Engineer: The binder covers a largely helical surface, plus some strand and loop, on a Pseudoalteromonas beta-ketoacyl synthase-like N-terminal domain-containing protein.

The target is: MLKPVYLFQGETLLAQNTSLESLLTHKGRLMSTPFESADLINHSIFISTLADENLKDVGAERMVRKTSERQARWLIASGVRTWRTYFNEPQNKAGLFIGLGTVDCDEEDNPELVQEPTAECLATAMLEERRPLVCLALLNSSATSHIAQLAGITGENMSFSPLLSAGLNALCEGYFAIAEGRLKHALCGGGSQKITPWSLLAYESIWANQDNYWLSEAASFFIASDEPRLNQHAAIGVMRQAYRARLQNNAHALTEQVNRITGSPLIENQHVVKVILVGANLEQQDITLHALGDELKSRAVVLDSYVGNTMAAATAIACNSALSYLHDAEQGFVIVIAFGDHAEFGMFLIEANND

The starting 83-residue minibinder is: GQEELLARAEELKKAYEEKIEEMIAEKGGKGPNSIDYVNAQYVMFVVLKIVLKLRKKKKNNEELSDEEKEKLAAVLDEAAKEL

Folding the sequences together gives this model.
Amino acid sequence: MLKPVYLFQGETLLAQNTSLESLLTHKGRLMSTPFESADLINHSIFISTLADENLKDVGAERMVRKTSERQARWLIASGVRTWRTYFNEPQNKAGLFIGLGTVDCDEEDNPELVQEPTAECLATAMLEERRPLVCLALLNSSATSHIAQLAGITGENMSFSPLLSAGLNALCEGYFAIAEGRLKHALCGGGSQKITPWSLLAYESIWANQDNYWLSEAASFFIASDEPRLNQHAAIGVMRQAYRARLQNNAHALTEQVNRITGSPLIENQHVVKVILVGANLEQQDITLHALGDELKSRAVVLDSYVGNTMAAATAIACNSALSYLHDAEQGFVIVIAFGDHAEFGMFLIEANND
Amino acid sequence: GQEELLARAEELKKAYEEKIEEMIAEKGGKGPNSIDYVNAQYVMFVVLKIVLKLRKKKKNNEELSDEEKEKLAAVLDEAAKEL
Repeated sequence: MLKPVYLFQGETLLAQNTSLESLLTHKGRLMSTPFESADLINHSIFISTLADENLKDVGAERMVRKTSERQARWLIASGVRTWRTYFNEPQNKAGLFIGLGTVDCDEEDNPELVQEPTAECLATAMLEERRPLVCLALLNSSATSHIAQLAGITGENMSFSPLLSAGLNALCEGYFAIAEGRLKHALCGGGSQKITPWSLLAYESIWANQDNYWLSEAASFFIASDEPRLNQHAAIGVMRQAYRARLQNNAHALTEQVNRITGSPLIENQHVVKVILVGANLEQQDITLHALGDELKSRAVVLDSYVGNTMAAATAIACNSALSYLHDAEQGFVIVIAFGDHAEFGMFLIEANND
Repeated sequence: GQEELLARAEELKKAYEEKIEEMIAEKGGKGPNSIDYVNAQYVMFVVLKIVLKLRKKKKNNEELSDEEKEKLAAVLDEAAKEL
């Protein structure tokens, strides 16, 4: 039998220091700009970018700062600030579940890199004698370790990479770790890929069939716990169900999954405050909204319309958004419908915590 | 030629995309934490820089010198060895 999983809101980093709560309240939209060389990647792309983090407020040592490139710093800042709202001491029954981007050796973040590749530079990089490349190559995988060390999280951790699927998988695994009783607390979240010509080209096949992509750099975390209060904070929500599926890429399969959600006995005759869609392309949005029916469609929030595709941060942003809606409503449910990059589908049913 | 060099770079990009995707799939979607994965990402990054450079030259109807073409070919040869 699964335990209730209590949810505690965390920090979301968005372009121009935009408040997630303010965006939701005012139905706003992040600023975006065209990607300068979109025709070099064969798509029209718009981007929103995130300011760098200096990590002073989280007490990061000089070596952590020097070995953390820009996207790792977003993760560290968001994750550690979230955790320290609720915990002041190390926790050995706590885990970290995080969706990551990949490191693309951007010279801006590490100016000691060779700017023009040569065969000799590449051959040297494949030998362990390459100091700057080894340091850079370890930064992406080290973000998880830095967060765990700074926060004092010593239990189970899992990292997923990259893009929408990474954030979805991290949240699901964090939920089950608590619900199955393996851990008492989980720091869950993710951070986007930094947007560079190289990172966009690396995932070109994923963007290939979608015009006017809007990509956003972001990071977002929240806490899942088997306890209804942490550090005098009451949980805002209770995750009653988490579900993942891999769908055939067709309208019927998606419609059937949406019908299973709307027909769930957990929400029968209950107030659904919002239905949040995140990570959906336009076709998936249309199919899902149609399948929801008129009543639930009227409560739908297409989060991508506010923040763009935030990659591995997306599912955590949706969960933090759900907590904002539940805080205001004080009763009822939010349904989160999250999509991955390769026909992945996730559903999370979050009930307002009345206690 | 330059067009052939771009075709080689595009093929290597695709091959490294497949290699990286396979490594991730072997771990069930978890971000691999191995030197082989990190090295594959680095080689991919180098190939991508070459792809972008050559796409830009083609868009602008610009041609690299023979010396520059030889340098890029040597880099692609090395990337192919690591595949």

Analyst: All structures and outcomes here come from computation, not experiment.

Engineer: Binder Lys13 contacts target Leu201 and Glu204, while Lys30 meets target Phe160 and Val43 target Met126. Would the Lys13Ala+Lys30Gly+Val43Pro candidate bind less well than the start?

Analyst: Yes, far less well, the prediction says. No reliable bound arrangement emerges. Proline probably disrupts the binder's second helix, though the mutations aren't separated.

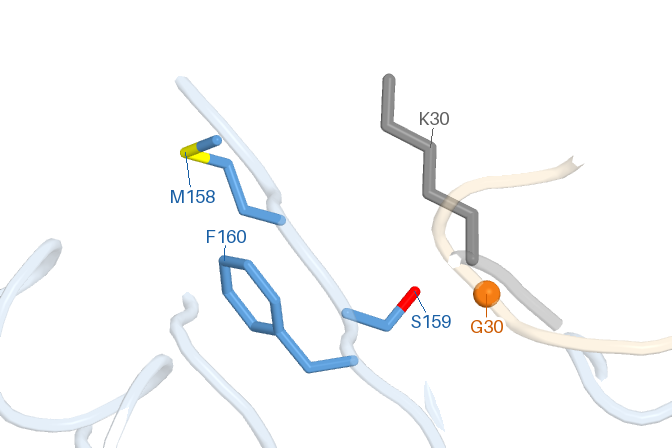
Lys30Gly near target Met158 and Phe160, with the old side chain gray, the new orange and target residues blue. The close-ups each come from a single predicted structure, whose polar contacts are dashed; some don't hold up in repeat predictions, and the text doesn't count them.

Engineer: Binder Leu48 rests against target Trp198, Leu201 and Ala202, Lys59 pairs with target Asp39, and Glu78 meets target Leu122 and Ala123. Tighter or looser after Leu48Asp+Lys59Gly+Glu78Pro?

Analyst: Much looser, as modelled, again without a trustworthy placement. A charge against hydrophobic surface and two helix-weakening residues are all plausible causes.

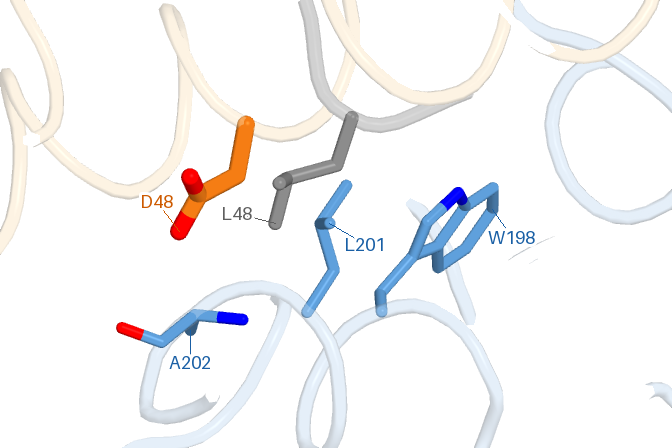
Leu48Asp beside target Trp198, Leu201 and Ala202.

Engineer: Ile24, in the binder's first helix, grazes target Ser161 and Pro162. Imagine changing only Ile24Ser. How would affinity compare?

Analyst: Predicted affinity is lower, so the start remains the working design. Serine hydrogen-bonds to target Ser161's backbone, but binder Lys30 loses target Phe160. Isoleucine may help support the neighboring binder loop.

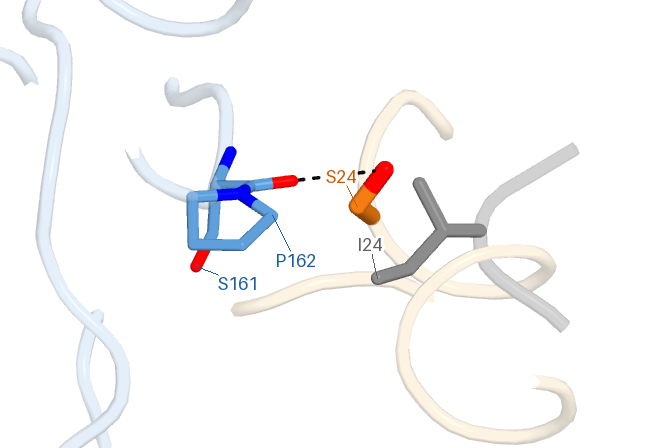
Ile24Ser beside target Ser161 and Pro162.

Engineer: In that loop, Gly31 shares a backbone hydrogen bond with target Ser159. Should I worry that Gly31Val might wreck binding?

Analyst: No, it is predicted to enhance it, and joins the working design. Valine keeps the bond and nestles against target Ser159, Phe160 and Ser161, probably covering surface that glycine leaves bare.

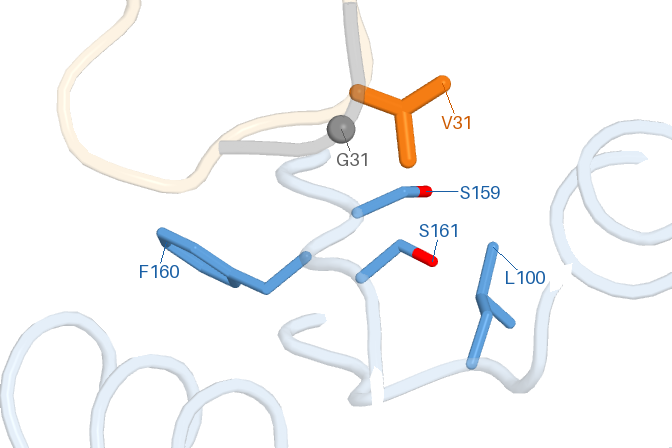
Gly31Val with target Ser159, Phe160 and Ser161.

Engineer: Binder Lys30 now lies along target Met158 and Phe160. Does binding get worse or better with Lys30His?

Analyst: Worse, by the prediction, so lysine stays. Histidine touches the same residues, leaving the decline unexplained.

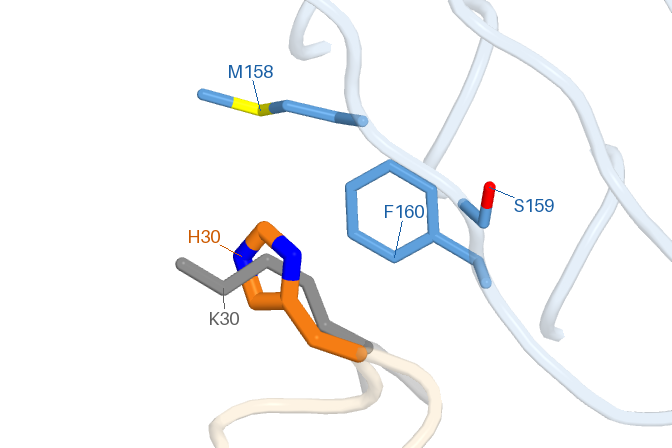
Lys30His beside target Met158 and Phe160.

Engineer: Asn39 and Glu82, on the binder's second and third helices, both touch target Met126. Would Asn39Met+Glu82Trp bind less well than the working design?

Analyst: No, about as well in the model, and neither is kept. Both retain that contact and tryptophan adds target Leu127, but binder Gln41 loses target Val103. Extra hydrophobic bulk seems to buy little here.

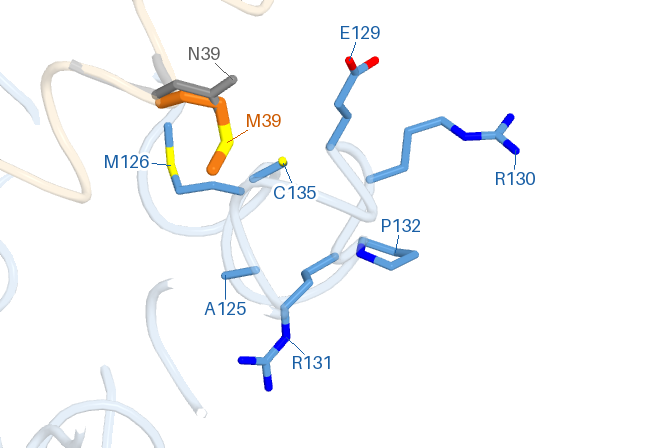
Asn39Met near target Met126, Arg130 and Arg131.

Engineer: Binder Lys49, in the second helix, hydrogen-bonds to the target backbone at Val114 and Gln115 and contacts target Pro117 and Trp198. How would affinity compare with Lys49Gly alone?

Analyst: Computed affinity is higher, and the mutation is kept. Glycine only brushes target Trp198, so the contacts don't explain the gain. Perhaps lysine is crowded there, or costly to strip of water.

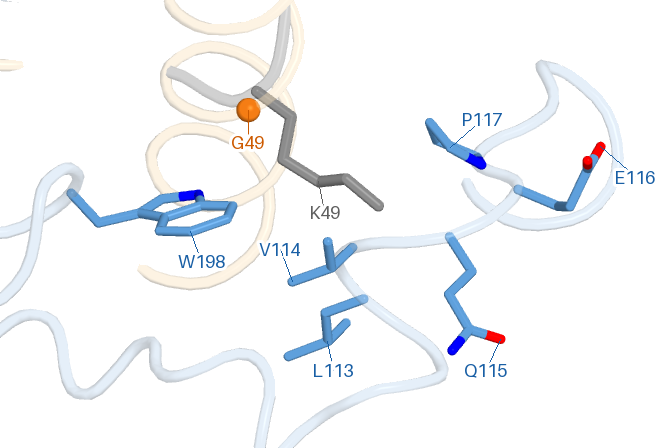
Lys49Gly near target Val114, Gln115, Pro117 and Trp198.

Engineer: Binder Gln41 skims target Thr102 and Val103, Leu48 covers the target's Trp198 patch, and Glu82 meets target Met126. Could Gln41Glu+Leu48Thr+Glu82Lys hurt binding?

Analyst: Yes, it is predicted to worsen, and the candidate is dropped. Glutamate hydrogen-bonds to target Thr102, but threonine loses target Ala202 and lysine hardly reaches target Met126. Reduced packing may outweigh the new bond.

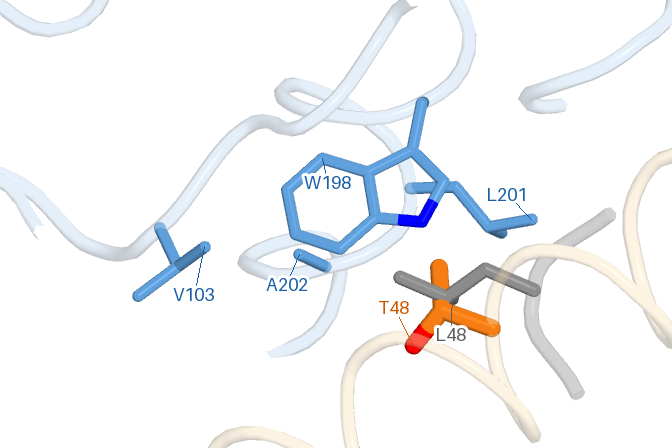
Leu48Thr beside target Trp198, Leu201 and Ala202.

Engineer: Binder Glu17 grazes target Leu201 and Ala202, Met44 touches that alanine, and Phe45 meets target Val103, Cys105, Leu113 and Trp198. Worse or better with Glu17Gln+Met44Lys+Phe45Leu?

Analyst: Better, as predicted here, and all three carry forward. Glutamine contacts target Tyr203, while lysine makes only glancing contact. Leucine sits against target Asp104 and Cys105, its backbone hydrogen-bonding to target Trp198. Added positive charge may suit this acidic neighborhood, but no single mutation can be credited.

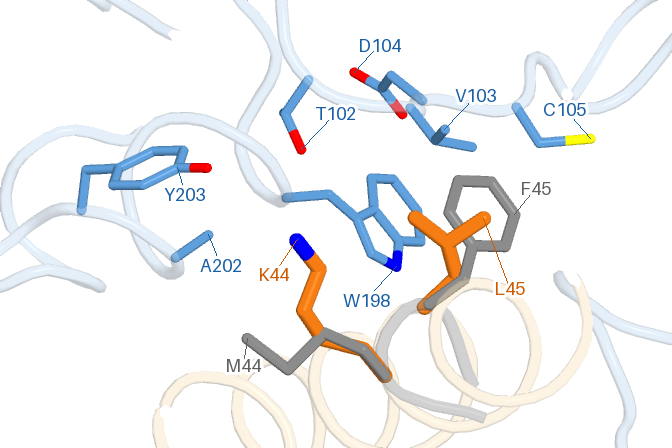
Phe45Leu+Met44Lys near target Asp104, Cys105, Trp198 and Ala202.

Engineer: Binder Lys59, late in the second helix, forms a salt bridge with target Asp39. Tighter or looser after Lys59Glu?

Analyst: Neither, really, in the prediction, so lysine stays. Like charges now sit close together, suggesting the bridge contributes little, perhaps because water screens it.

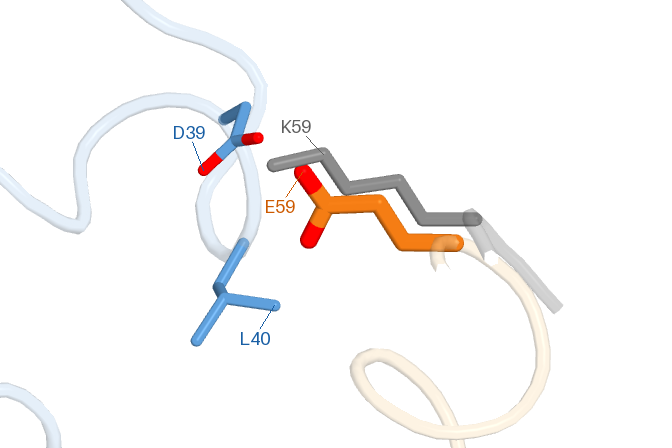
Lys59Glu beside target Asp39 and Leu40.

Engineer: Binder Gln17 touches target Tyr203, Val46 target Pro117, and Leu48 the target's Trp198 patch. Imagine Gln17Lys+Val46Ala+Leu48Pro. How would affinity compare?

Analyst: Predicted affinity is far lower, so none is kept. All three positions retain only faint contact, and binder Val43 loses target Met126. A mid-helix proline is a likely contributor.

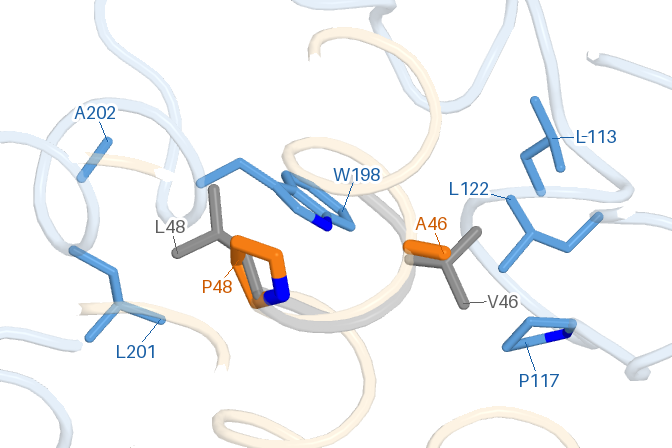
Leu48Pro+Val46Ala near target Pro117, Trp198 and Leu201.

Engineer: Binder Lys13 touches target Leu201 and forms a salt bridge with target Glu204. Binder Leu52 covers target Pro197, Trp198 and Leu201. Should Lys13Phe+Leu52Phe worry me?

Analyst: Yes, modelled binding worsens sharply, and the pair is dropped. Binder Phe13 meets target Ala202 but forfeits the bridge, while Phe52 keeps leucine's partners and adds target Leu40. Lost charge pairing or aromatic crowding could be responsible.

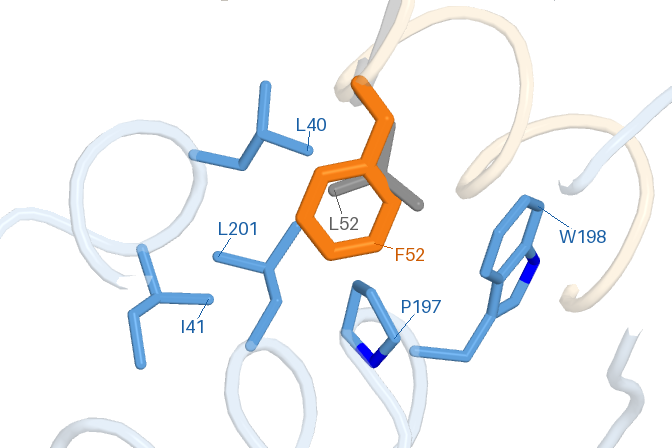
Leu52Phe near target Leu40, Pro197, Trp198 and Leu201, with the old binder overlaid on the new pose.

Engineer: Binder Val31 lies against target Ser159 and Phe160, Ile35 against target Arg130, and Val38 against target Leu139. Does Val31Met+Ile35Glu+Val38Ile make binding worse or better?

Analyst: Neither is expected, so the working design stands. Methionine keeps the backbone bond and reaches target Leu100, Ser141 and Ser161. Glutamate pairs with target Arg131, but isoleucine loses target Leu139. Gains and losses may cancel.

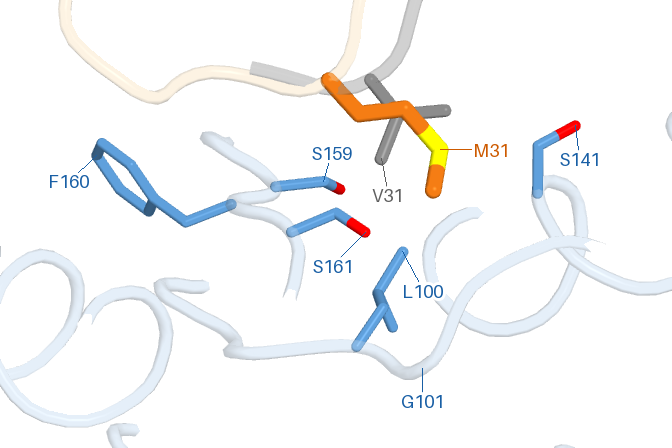
Val31Met among target Leu100, Ser141, Ser159 and Ser161.

Engineer: Binder Gln17 contacts target Tyr203, while Ser34, in the binder's loop, has no consistent partner. Would Gln17Glu+Ser34Leu bind less well?

Analyst: Yes, far less well in the model, and neither is kept. Leucine reaches target Leu139, but glutamate loses target Tyr203, and binder Leu48 loses target Ala202. Restoring negative charge near target Glu204 may hurt, as might disturbing the loop.

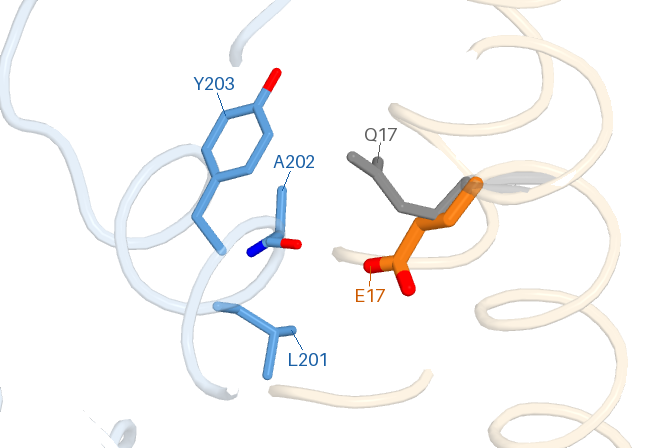
Gln17Glu beside target Leu201, Ala202 and Tyr203.

Engineer: Glu78, on the binder's third helix, leans on target Leu122 and Ala123. Tighter or looser after Glu78Asp?

Analyst: Predicted binding is roughly unchanged, so glutamate stays. The shorter aspartate makes no lasting contact, suggesting those interactions are dispensable, or offset as binder Val46 gains target Leu122.

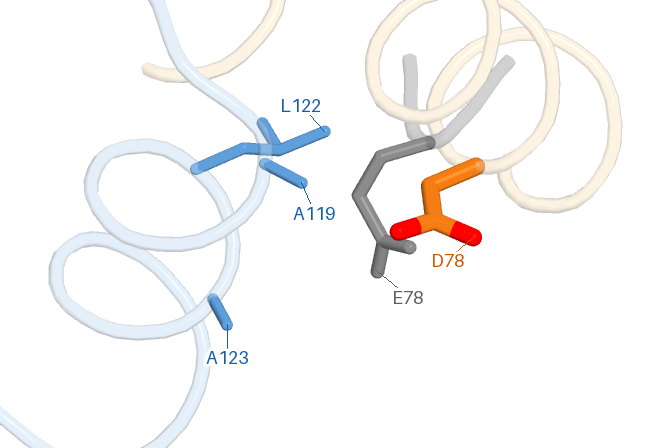
Glu78Asp near target Ala119, Leu122 and Ala123.

Engineer: Binder Tyr42 touches target Leu113 and Arg130, and Leu52 still covers target Pro197, Trp198 and Leu201. How would affinity compare with Tyr42Leu+Leu52Ile?

Analyst: Computed affinity is higher, and both are kept. Leucine settles against target Met126 and Cys135, isoleucine adds target Leu40, and binder Asn39 hydrogen-bonds to target Arg131. Compact hydrophobic side chains may fit better, though their effects aren't separated. Phenylalanine at binder position 52 also reaches that leucine, so the contact alone guarantees nothing.

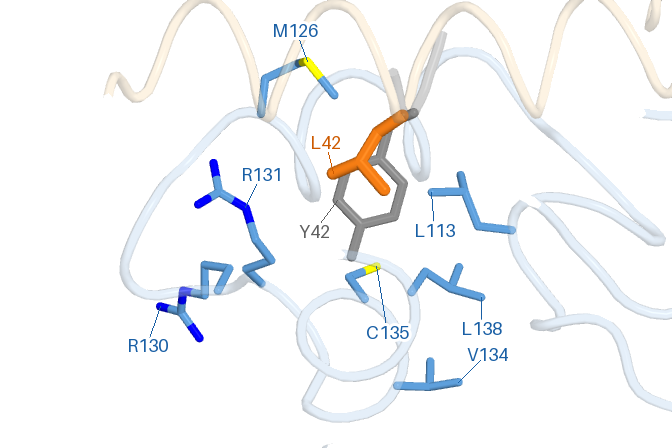
Tyr42Leu among target Leu113, Met126, Arg130 and Cys135.

Engineer: Which design is best overall?

Analyst: The one carrying Glu17Gln+Gly31Val+Tyr42Leu+Met44Lys+Phe45Leu+Lys49Gly+Leu52Ile ranks far above the start, with a confidently predicted interface.

Its sequence is: GQEELLARAEELKKAYQEKIEEMIAEKGGKVPNSIDYVNAQLVKLVVLGIVIKLRKKKKNNEELSDEEKEKLAAVLDEAAKEL

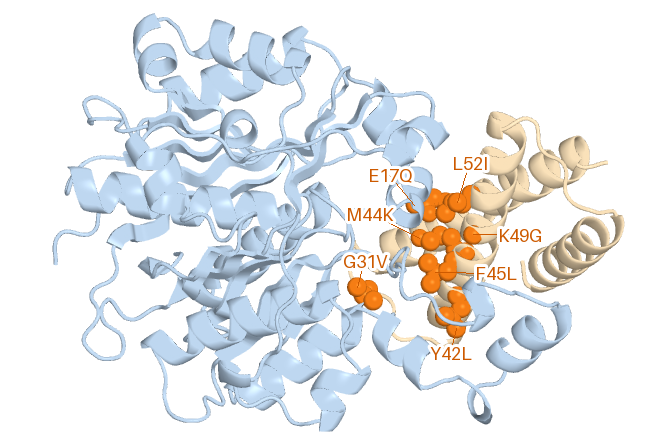
The final complex, with the target pale blue, the binder pale orange and side chains differing from the start as orange spheres.

Engineer: What does this target want from a binder?

Analyst: The predictions favor an unbroken second helix bearing compact hydrophobic side chains. Binder Leu45, Leu48 and Ile52 surround target Trp198, binder Leu42 and Val43 cover target Met126, and binder Val46 meets target Pro117.

Single mutations support glycine over lysine at binder position 49, isoleucine over serine at 24, and lysine over histidine at 30. They also support valine at 31, which adds packing to a backbone bond with the target's strand. Combined mutations suggest, less firmly, keeping binder Lys13 by target Glu204 and neutral glutamine at binder position 17.

The predictions disfavor candidates with prolines in helices, polar replacements for binder Leu48, or phenylalanines at both 13 and 52. The side-chain contacts of binder Lys59 and Glu78 appear to matter less.